Changing a nanobody against a SnoaL-like protein

The target was a SnoaL-like domain-containing protein from Xylariales.

Target sequence: MSTMTTSTLLHDRLDSLYEVWQSLSPGSSSEDFKAFADFFSQDCTAWLLSMREHETPSIGRSGVIEGIQTAIQDSQIKARRVLKRFTDVTGSTISCEMQNSLTVHGKPLDPLYETAVVAFNDQGFITDFKLYSCRSAIVAIIQDVTGVGPYERHNECHKL

Starting nanobody, numbered sequentially along the chain: QVQLVESGGGLVQAEGSLRLSCLVSGDLFGLFSLGWYRQAPGKQREFVARIYSSGFTIYADSVRGRFTISKDNSKKTLYLQMGSLQPEDTAVYYCRLGISSGYWGQGTQVTVSS

A model of the two together, with the target as the first chain:
Amino acid sequence: MSTMTTSTLLHDRLDSLYEVWQSLSPGSSSEDFKAFADFFSQDCTAWLLSMREHETPSIGRSGVIEGIQTAIQDSQIKARRVLKRFTDVTGSTISCEMQNSLTVHGKPLDPLYETAVVAFNDQGFITDFKLYSCRSAIVAIIQDVTGVGPYERHNECHKL
Amino acid sequence: QVQLVESGGGLVQAEGSLRLSCLVSGDLFGLFSLGWYRQAPGKQREFVARIYSSGFTIYADSVRGRFTISKDNSKKTLYLQMGSLQPEDTAVYYCRLGISSGYWGQGTQVTVSS
């Protein structure tokens, strides 16, 4: 007798979200981006680019469409490996530690360790999506490509 | 409890068509994504197509444009319409509930002759 718990369903929905995310590219259609947003509730809050003090989250399904379109222009997920799964005591919030491989403005970034903390409503839609990662490597690549960023040059250190 | 039963496999000539069905018992049909996978002799099982609860679909590159995944919620049945079949499509085809759940059907053989 197979028992399907709420935890199993929610983790499967998060894995499904990431399967769709991994299928997205700058050339993806509007229908593809809407398919990503369909995992979210109409009144959701989503931090698709990691939690940062000066960032504005995507609000609502329309905000998620715009947010994922923007995220895909900067980076694409090439591979995802789930390291650990957690479910909170209420059973409506889960987390997932993962080791990701990205391209960032055409440059590879592997590994990138990320954690998602995701809350769901009773219908299985995401109401809150929070991505946590150390973005220093991503920002460094963006700065290297664009010439704009917060990091100072370290010309004074020479390899021996 | 969940049971997945595939049907509709058989022998077909190259360039022919075949429609596979997967009946999903229990209450889980509409909650999870549903997918088709296949395993050719001596090869690992590979992804073919998935349909999400929203109706959105994705396909492996090798079958895009030739295969169509669909579902009928009233019949709790997942379908795979296979067109332009080639000998390389010969495999046992499995339906699967979800991505991480591990629920599989027993498979149905598809054999494409030249």
């Amino acid at each position: 007798m197979s028992t399907m718990t709420t935890s199993t369903l929610l983790h499967d929905r998060l894995d499904s979200l990431y399967e769709v995310w991994q299928s997205l590219s700058p050339g993806s259609s509007s229908e593809d981006f809407k398919a990503f947003a369909d995992f979210f509730s109409q009144d959701c809050t989503a931090w698709l680019l990691s939690m940062r003090e000066h960032e504005t989250p995507s609000i609502g399904r329309s905000g998620v469409i715009e947010g994922i379109q923007t995220a895909i222009q900067d980076s694409q997920i090439k591979a995802r490996r789930v390291l650990k799964r957690f479910t909170d005591v209420t059973g409506s919030t889960i987390s997932c530690e993962m080791q990701n491989s990205l391209t960032v403005h055409g440059k590879p970034l592997d590994p990138l360790y990320e954690t998602a903390v995701v809350a769901f409503n009773d219908q299985g839609f995401i109401t809150d999506f929070k991505l946590y990662s150390c973005r220093s490597a991503i920002v460094a690549i963006i700065q290297d490509v664009t010439g704009v960023g917060p990091y100072e040059r370290h010309n004074e250190c020479h390899k021996l | 409890q969940v049971q997945l039963v595939e049907s509709g496999g058989g022998l077909v000539q190259a360039e022919g068509s075949l429609r596979l069905s997967c009946l999903v018992s229990g209450d889980l049909f509409g909650l999870f994504s549903l997918g088709w996978y296949r395993q050719a002799p001596g090869k690992q099982r590979e992804f073919v197509a998935r349909i999400y609860s929203s109706g959105f679909t994705i396909y492996a590159d090798s079958v895009r444009g030739r295969f169509t995944i669909s579902k009928d919620n009233s019949k709790k049945t997942l379908y795979l319409q296979m067109g332009s079949l080639q000998p390389e499509d010969t495999a046992v085809y499995y339906c699967r509930l979800g991505i991480s759940s591990g629920y599989w059907g027993q498979g149905t053989q598809v054999t494409v002759s030249s």

All structures, and all judgments of whether a change helped binding, were computed rather than measured.

The first variant combined L31G, S53T, F56A and G98S. The nanobody's Leu31 had packed against target Leu9, and its Phe56 against target Asp32 and Ala35, while Ser53 and Gly98 only grazed target Arg13 and Asp12, respectively. The predicted effect on binding was strongly negative. No reliable pose emerged. Removing two large hydrophobic side chains may have cost too much packing, but no single change could be blamed.

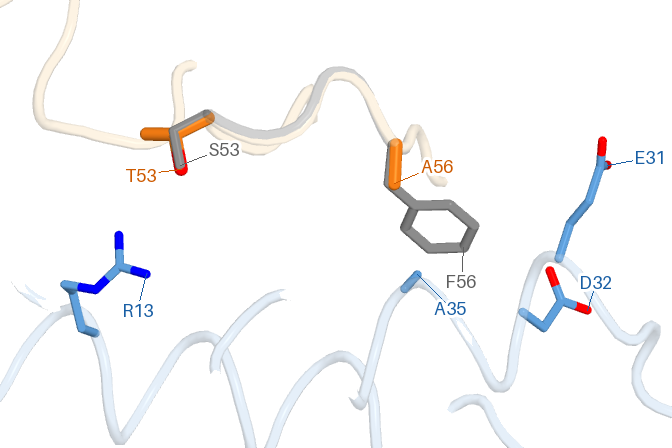
F56A and S53T, laid onto the earlier design's pose near target Arg13, Asp32 and Ala35, with old side chains gray, new ones orange and target residues blue. Each close-up shows one of several predicted models, with close polar atoms joined by dashes; the text follows the consensus of the predictions, so the two can differ.

F56T and Y103R replaced the CDR2 ring lying on target Asp32 and Ala35 and the CDR3 ring lying on target Ser2 and Met4. Predicted affinity was similar to that of the starting design, which remained the current lead. Thr56 still touched target Ala35, and Arg103 found no steady partner. A new backbone hydrogen bond between the nanobody's Ser33 and target Asp12 may have offset the lost packing.

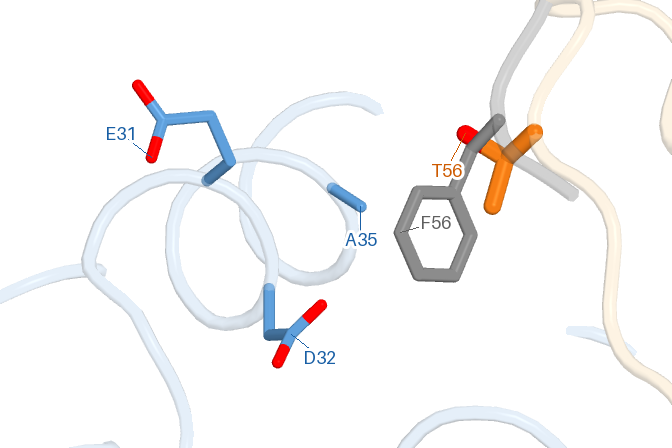
F56T beside target Glu31, Asp32 and Ala35.

F56K, on its own, put a positive charge in place of the ring on target Asp32 and Ala35. There was reason to expect weaker binding, and the change was dropped. Lys56 formed a salt bridge with target Asp32 and lay against Val20 and Ala35, while the nanobody's Ile58 left target Glu19. The salt bridge perhaps did not repay the cost of bringing a charge close to nonpolar side chains.

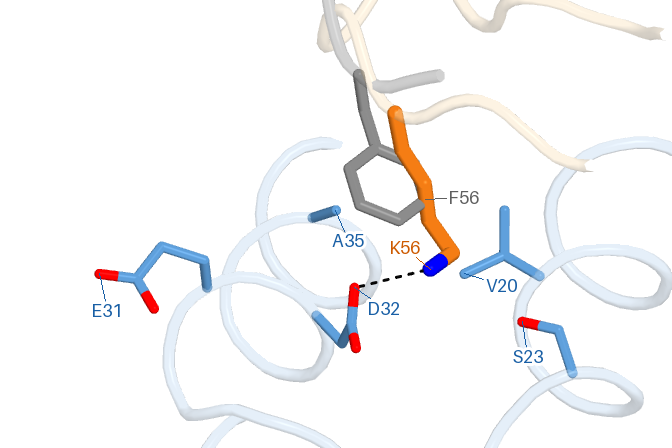
F56K among target Val20, Asp32 and Ala35.

S33I, Y52S, F56V and Y103S came next. The nanobody's Tyr52 had covered target Ser16, Val20 and Phe39 and hydrogen-bonded to Glu19. Its Ser33 had brushed target Asp12 and Ser16, and Phe56 and Tyr103 had their original contacts. The computed effect was severely negative. The complex could not be modelled with confidence, plausibly because three aromatic rings had been removed at once.

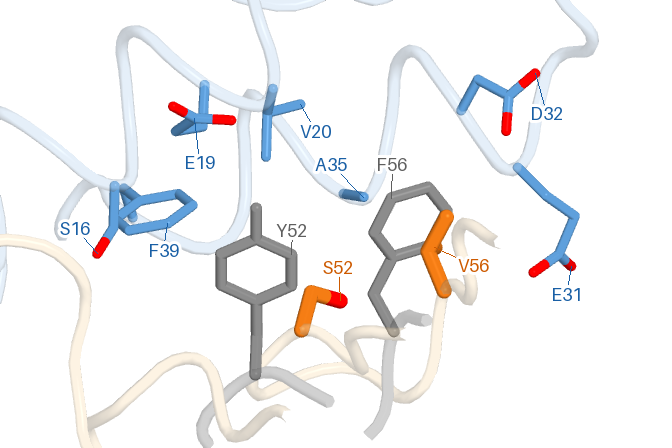
Y52S and F56V with target Ser16, Glu19, Val20, Asp32, Ala35 and Phe39.

L28F enlarged a CDR1 residue that rested on target Met4. The variant had higher predicted affinity and became the current lead. Phe28 reached target Leu9, the nanobody's Val2 took up contact with Met4, and its Ser33 gained hydrogen bonds to target Asp12. The ring probably suited the greasy surface formed by the target's Met4 and Leu9 better than the smaller leucine had.

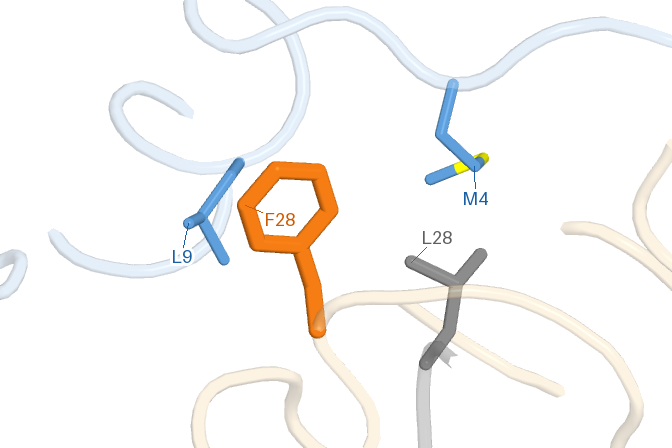
L28F next to target Met4 and Leu9.

F32L and Y52F were made together. In the current lead, Phe32 packed on target Met4, Thr8, Leu9 and Asp12, and Tyr52 on target Ser16, Glu19 and Val20, with a hydrogen bond to Glu19. Binding was expected to be stronger, and both changes were carried forward. Leu32 kept its neighbors except target Thr8, and Phe52 kept the packing without the hydrogen bond. Target Asp12 exchanged its bonds to the nanobody's Ser33 for bonds to Ser100 and Ser101. CDR3 may thus have settled more snugly, though neither change could be credited separately.

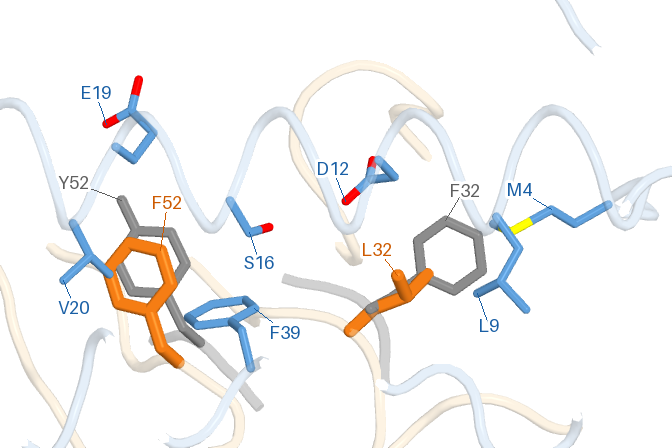
F32L and Y52F with target Met4, Leu9, Asp12, Ser16, Glu19 and Val20.

I99V shortened a CDR3 residue that packed on target Asp15, Ser16 and Glu19 and made a backbone hydrogen bond to Asp12. The modelled effect on binding was neutral, so Ile99 stayed. Val99 preserved these contacts, although hydrogen bonds from the nanobody's Ser53 and Ser101 were lost. The extra carbon of isoleucine apparently added little against this polar surface.

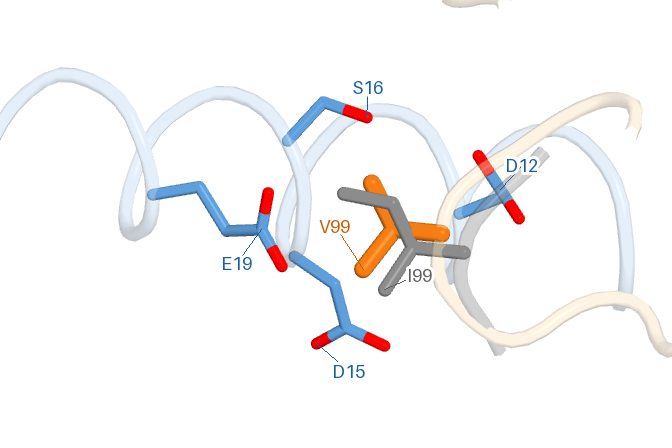
I99V facing target Asp12, Asp15, Ser16 and Glu19.

S101T added a methyl group to a residue that touched target Met4 and bonded to target Asp12 through both backbone and side chain. Predicted affinity was about that of the current lead, and the change was not adopted. Thr101 retained the packing and the backbone bond but lost the side-chain bond, which therefore seemed dispensable.

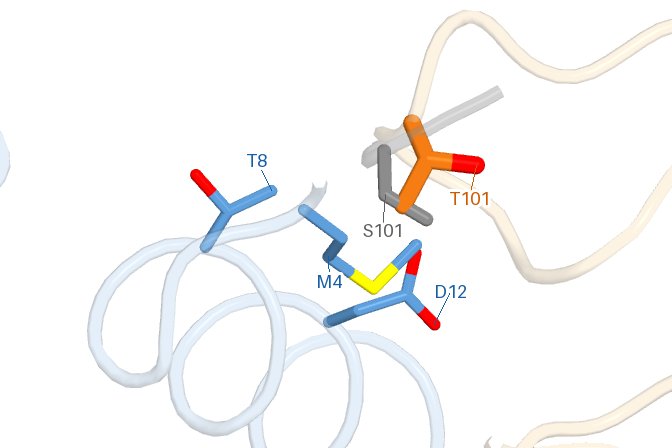
S101T near target Met4, Thr8 and Asp12.

F28L and L32F restored two original residues on the target's Met4 and Leu9, and were joined by I99P and S100R. The nanobody's Ile99 and Ser100 had each made a backbone hydrogen bond to target Asp12, and Ser100 also bonded to Asp15. There was reason to expect much weaker binding. No trustworthy pose was found. Proline has no amide hydrogen to donate and restricts the backbone, so it may have disrupted the hold on Asp12, but the other changes could also have contributed.

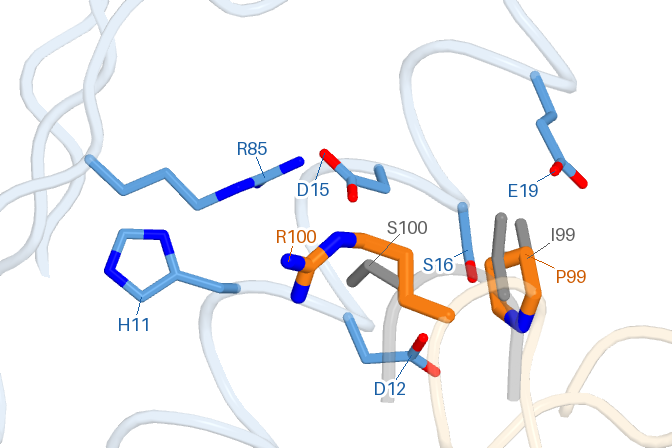
I99P and S100R with target Asp12, Asp15, Glu19 and Arg85.

Another variant carried L31W, L32W, I58S and S100Y. The nanobody's Leu31 had touched target Leu9 and Arg13, and its Leu32 target Met4, Leu9 and Asp12. Ile58 had skimmed target Glu19 and Ser23, and Ser100 had bonded to target Asp12 and Asp15. The predicted effect was strongly negative. Trp31 lost target Leu9, Trp32 added Thr8, and Ser58 made no lasting contact. Tyr100 gave up target Asp15 and spread over Thr8, His11, Asp12 and Arg85. The bulky rings may have pushed the loops out of place, since the nanobody's Ser101 also lost its backbone bond to Asp12.

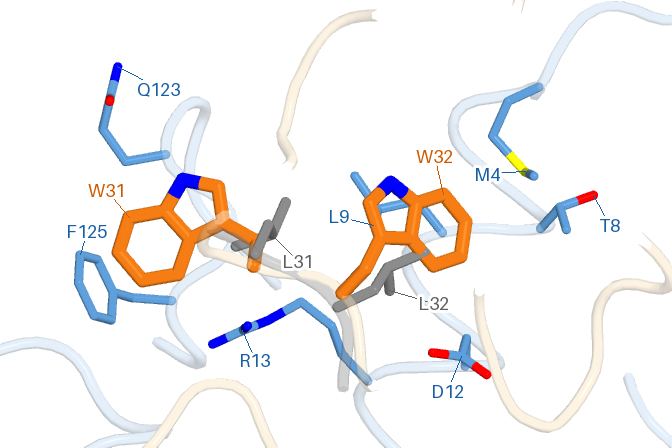
L31W and L32W among target Met4, Thr8, Leu9, Asp12 and Arg13.

L31I, L32A, S33F and Y103K altered the same two leucines, a serine that grazed target Ser16, and a tyrosine that packed on target Ser2 and Met4 and bonded to the Met4 backbone. Computed affinity was far below that of the current lead. The model gave no dependable pose. Alanine may have left a gap over target Leu9 while phenylalanine crowded the neighboring helix surface, though these effects could not be separated.

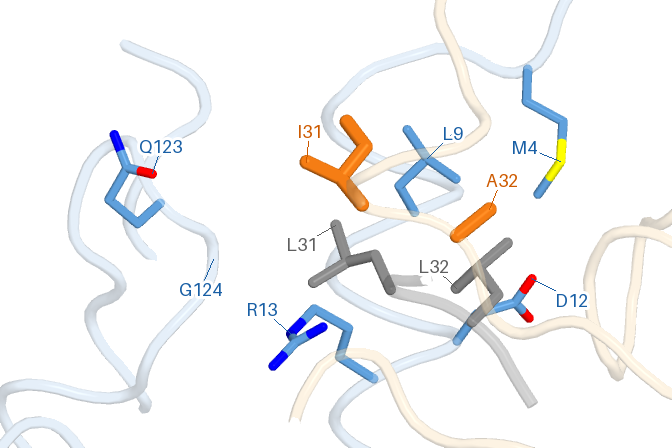
L31I and L32A near target Met4, Leu9, Asp12 and Arg13.

L32F and Y103I changed the leucine on target Met4, Leu9 and Asp12 and the tyrosine on target Ser2 and Met4. Binding was expected to be much weaker. Both new residues kept the old packing partners, but Ile103 lacked the hydrogen bond to the Met4 backbone. The nanobody's Phe28 also left target Met4, and its Ser101 lost its bonds to target Asp12. Since Tyr103 had earlier been replaced without a net penalty, and Leu32 had arrived with an improvement, the returning ring was a reasonable but unproven suspect.

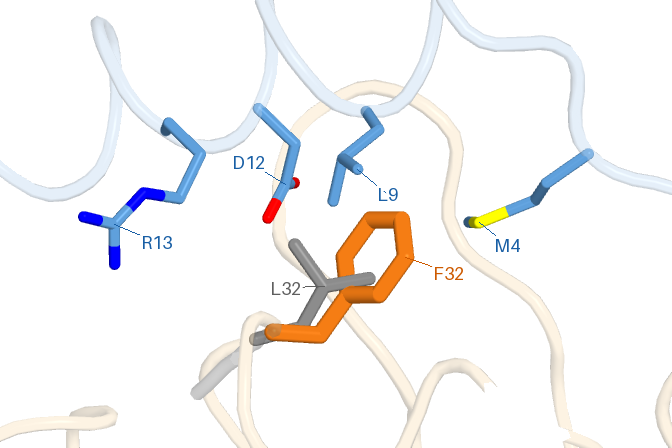
L32F with target Met4, Leu9, Asp12 and Arg13.

F28W and I58P replaced the ring on target Met4 and Leu9 and the isoleucine at the margin of target Glu19 and Ser23. The modelled effect was sharply negative. Trp28 kept both partners, whereas Pro58 had no stable contact and the nearby Phe56 came away from target Asp32 and Ala35. Proline may have distorted the end of CDR2, although a cost from tryptophan could not be excluded.

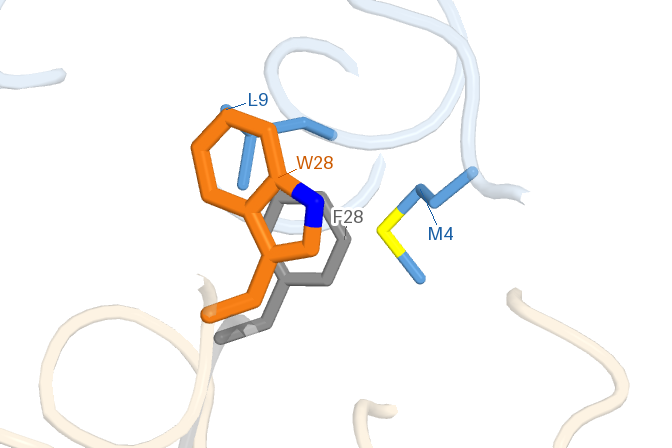
F28W against target Met4 and Leu9.

L32V, F52M, S53F and I58V followed. The nanobody's Leu32 had covered target Met4, Leu9 and Asp12, and its Phe52 target Ser16, Glu19 and Val20. Ser53 had hydrogen-bonded to target Arg13, and Ile58 lay at the edge of the interface. Predicted affinity was much lower. Val32 reached only target Leu9, Met52 kept the ring's partners, and Val58 scarcely met Glu19. Phe53 traded the hydrogen bond for packing on target Arg13, Phe39 and Phe125. That added surface seemingly could not make up for the poorer fit elsewhere.

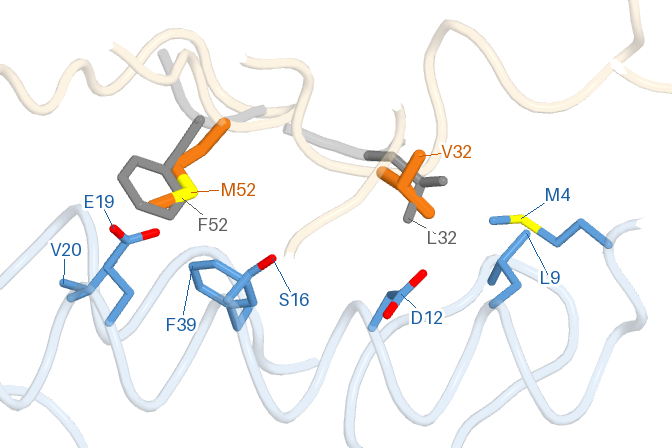
F52M and L32V with target Met4, Leu9, Ser16, Glu19 and Val20.

F52L alone exchanged the ring on target Ser16, Glu19 and Val20 for a branched aliphatic side chain. There was reason to expect far weaker binding. Leu52 lost these partners and touched only target Phe39, and a salt bridge gained between the nanobody's Arg50 and target Glu19 did not compensate. Hydrophobicity alone was evidently insufficient, and the breadth of a flat ring probably mattered here.

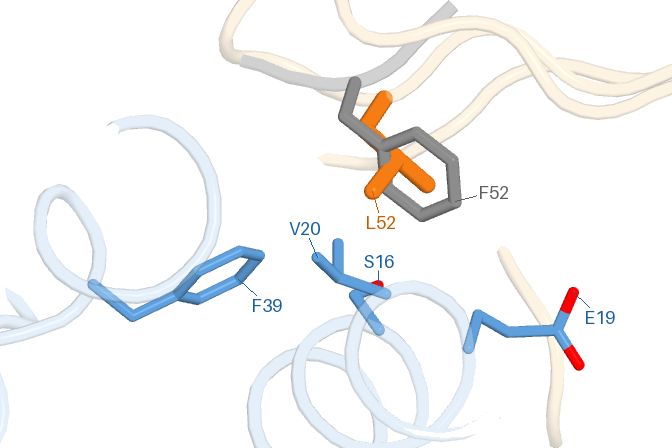
F52L beside target Ser16, Glu19, Val20 and Phe39.

F28Y, L31W, L32Q and S100F changed the three CDR1 residues clustered on target Leu9 and the serine bonded to target Asp12 and Asp15. The computed effect was heavily negative. No convincing pose was obtained. Polar groups on the hydrophobic patch, or extra bulk at nanobody positions 31 and 100, were possible causes.

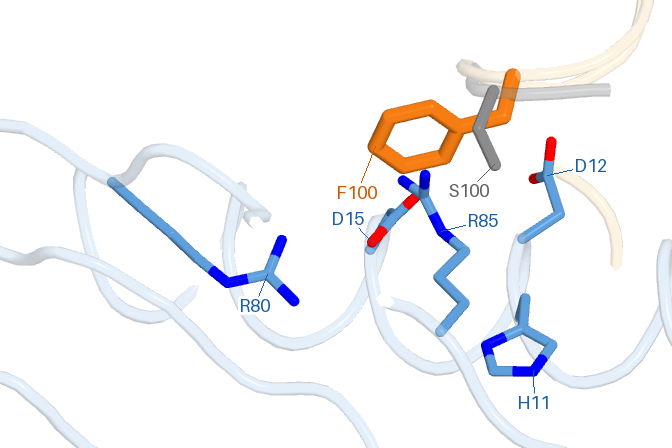
S100F, laid onto the earlier design's pose, near target His11, Asp12, Asp15 and Arg85.

I58L, I99K, S101T and G102D were combined. The nanobody's Ile58 had brushed target Glu19 and Ser23, and its Ile99 had lain across target Asp15, Ser16 and Glu19. Ser101 had touched target Met4 and bonded to Asp12, which Gly102 only grazed. Predicted affinity was higher, and this variant became the current lead. Lys99 kept the backbone bond to target Asp12 and formed a salt bridge with Glu19, as did the nanobody's Arg50. Leu58 packed on target Glu19, Thr101 kept its packing without hydrogen bonds, and Asp102 had no steady partner. Positive charge on an acidic surface was the likeliest explanation, particularly as S101T alone had been neutral, but I99K was never tested separately.

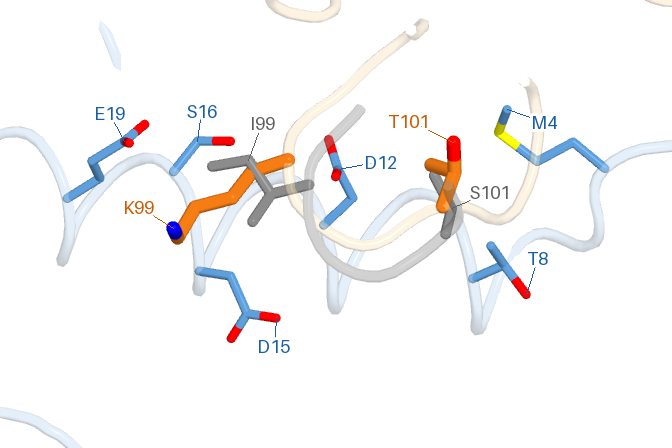
I99K and S101T with target Met4, Asp12, Asp15 and Glu19.

R50S and F56V removed the arginine paired with target Glu19 and the ring on target Val20, Asp32 and Ala35. Binding was expected to be much weaker, and the changes were discarded. Ser50 hardly reached Glu19, Val56 held only Ala35, and the nanobody shifted, its Phe28 leaving target Leu9. The similarly sized threonine had been tolerated at position 56 in an earlier variant, so the lost salt bridge may have mattered more.

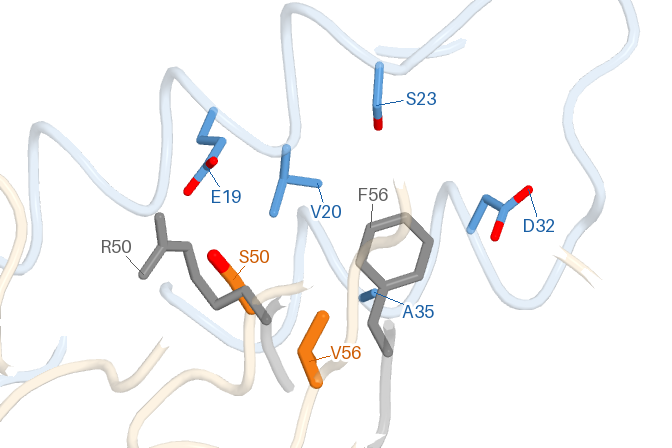
R50S and F56V near target Glu19, Val20, Asp32 and Ala35.

The best design overall carried L28F, F32L, Y52F, I58L, I99K, S101T and G102D. It had a confidently modelled interface and was predicted to bind far better than the starting nanobody.

Final sequence: QVQLVESGGGLVQAEGSLRLSCLVSGDFFGLLSLGWYRQAPGKQREFVARIFSSGFTLYADSVRGRFTISKDNSKKTLYLQMGSLQPEDTAVYYCRLGKSTDYWGQGTQVTVSS

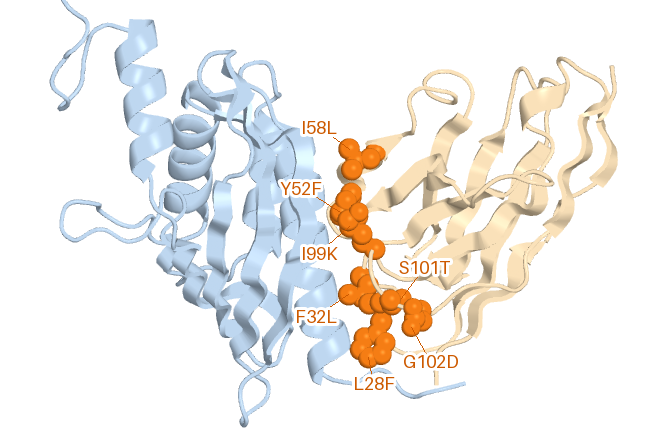
The final complex, with the target pale blue, the nanobody pale orange and the side chains that differ from the start as orange spheres.

For this target, the predictions favored a binder that matched three surfaces. The hydrophobic patch at target Met4 and Leu9 was best covered by phenylalanine at nanobody position 28 and leucines at 31 and 32, with Tyr103 alongside on target Ser2 and Met4. The acidic helix face of target Asp12, Asp15 and Glu19 suited backbone hydrogen bonds from nanobody positions 99 and 100, a small polar side chain at 100, and positive charges at 50 and 99. The surface around target Ser16, Val20 and Phe39 called for an aromatic ring at nanobody position 52, with Phe56 extending the cover to target Ala35.

The predictions argued most directly against leucine at nanobody position 52 and lysine at 56. Less certainly, because the changes came in groups, they disfavored tryptophan in CDR1, very small or polar residues at 31 and 32, bulky residues at 100, proline at 58 or 99, and the loss of Arg50.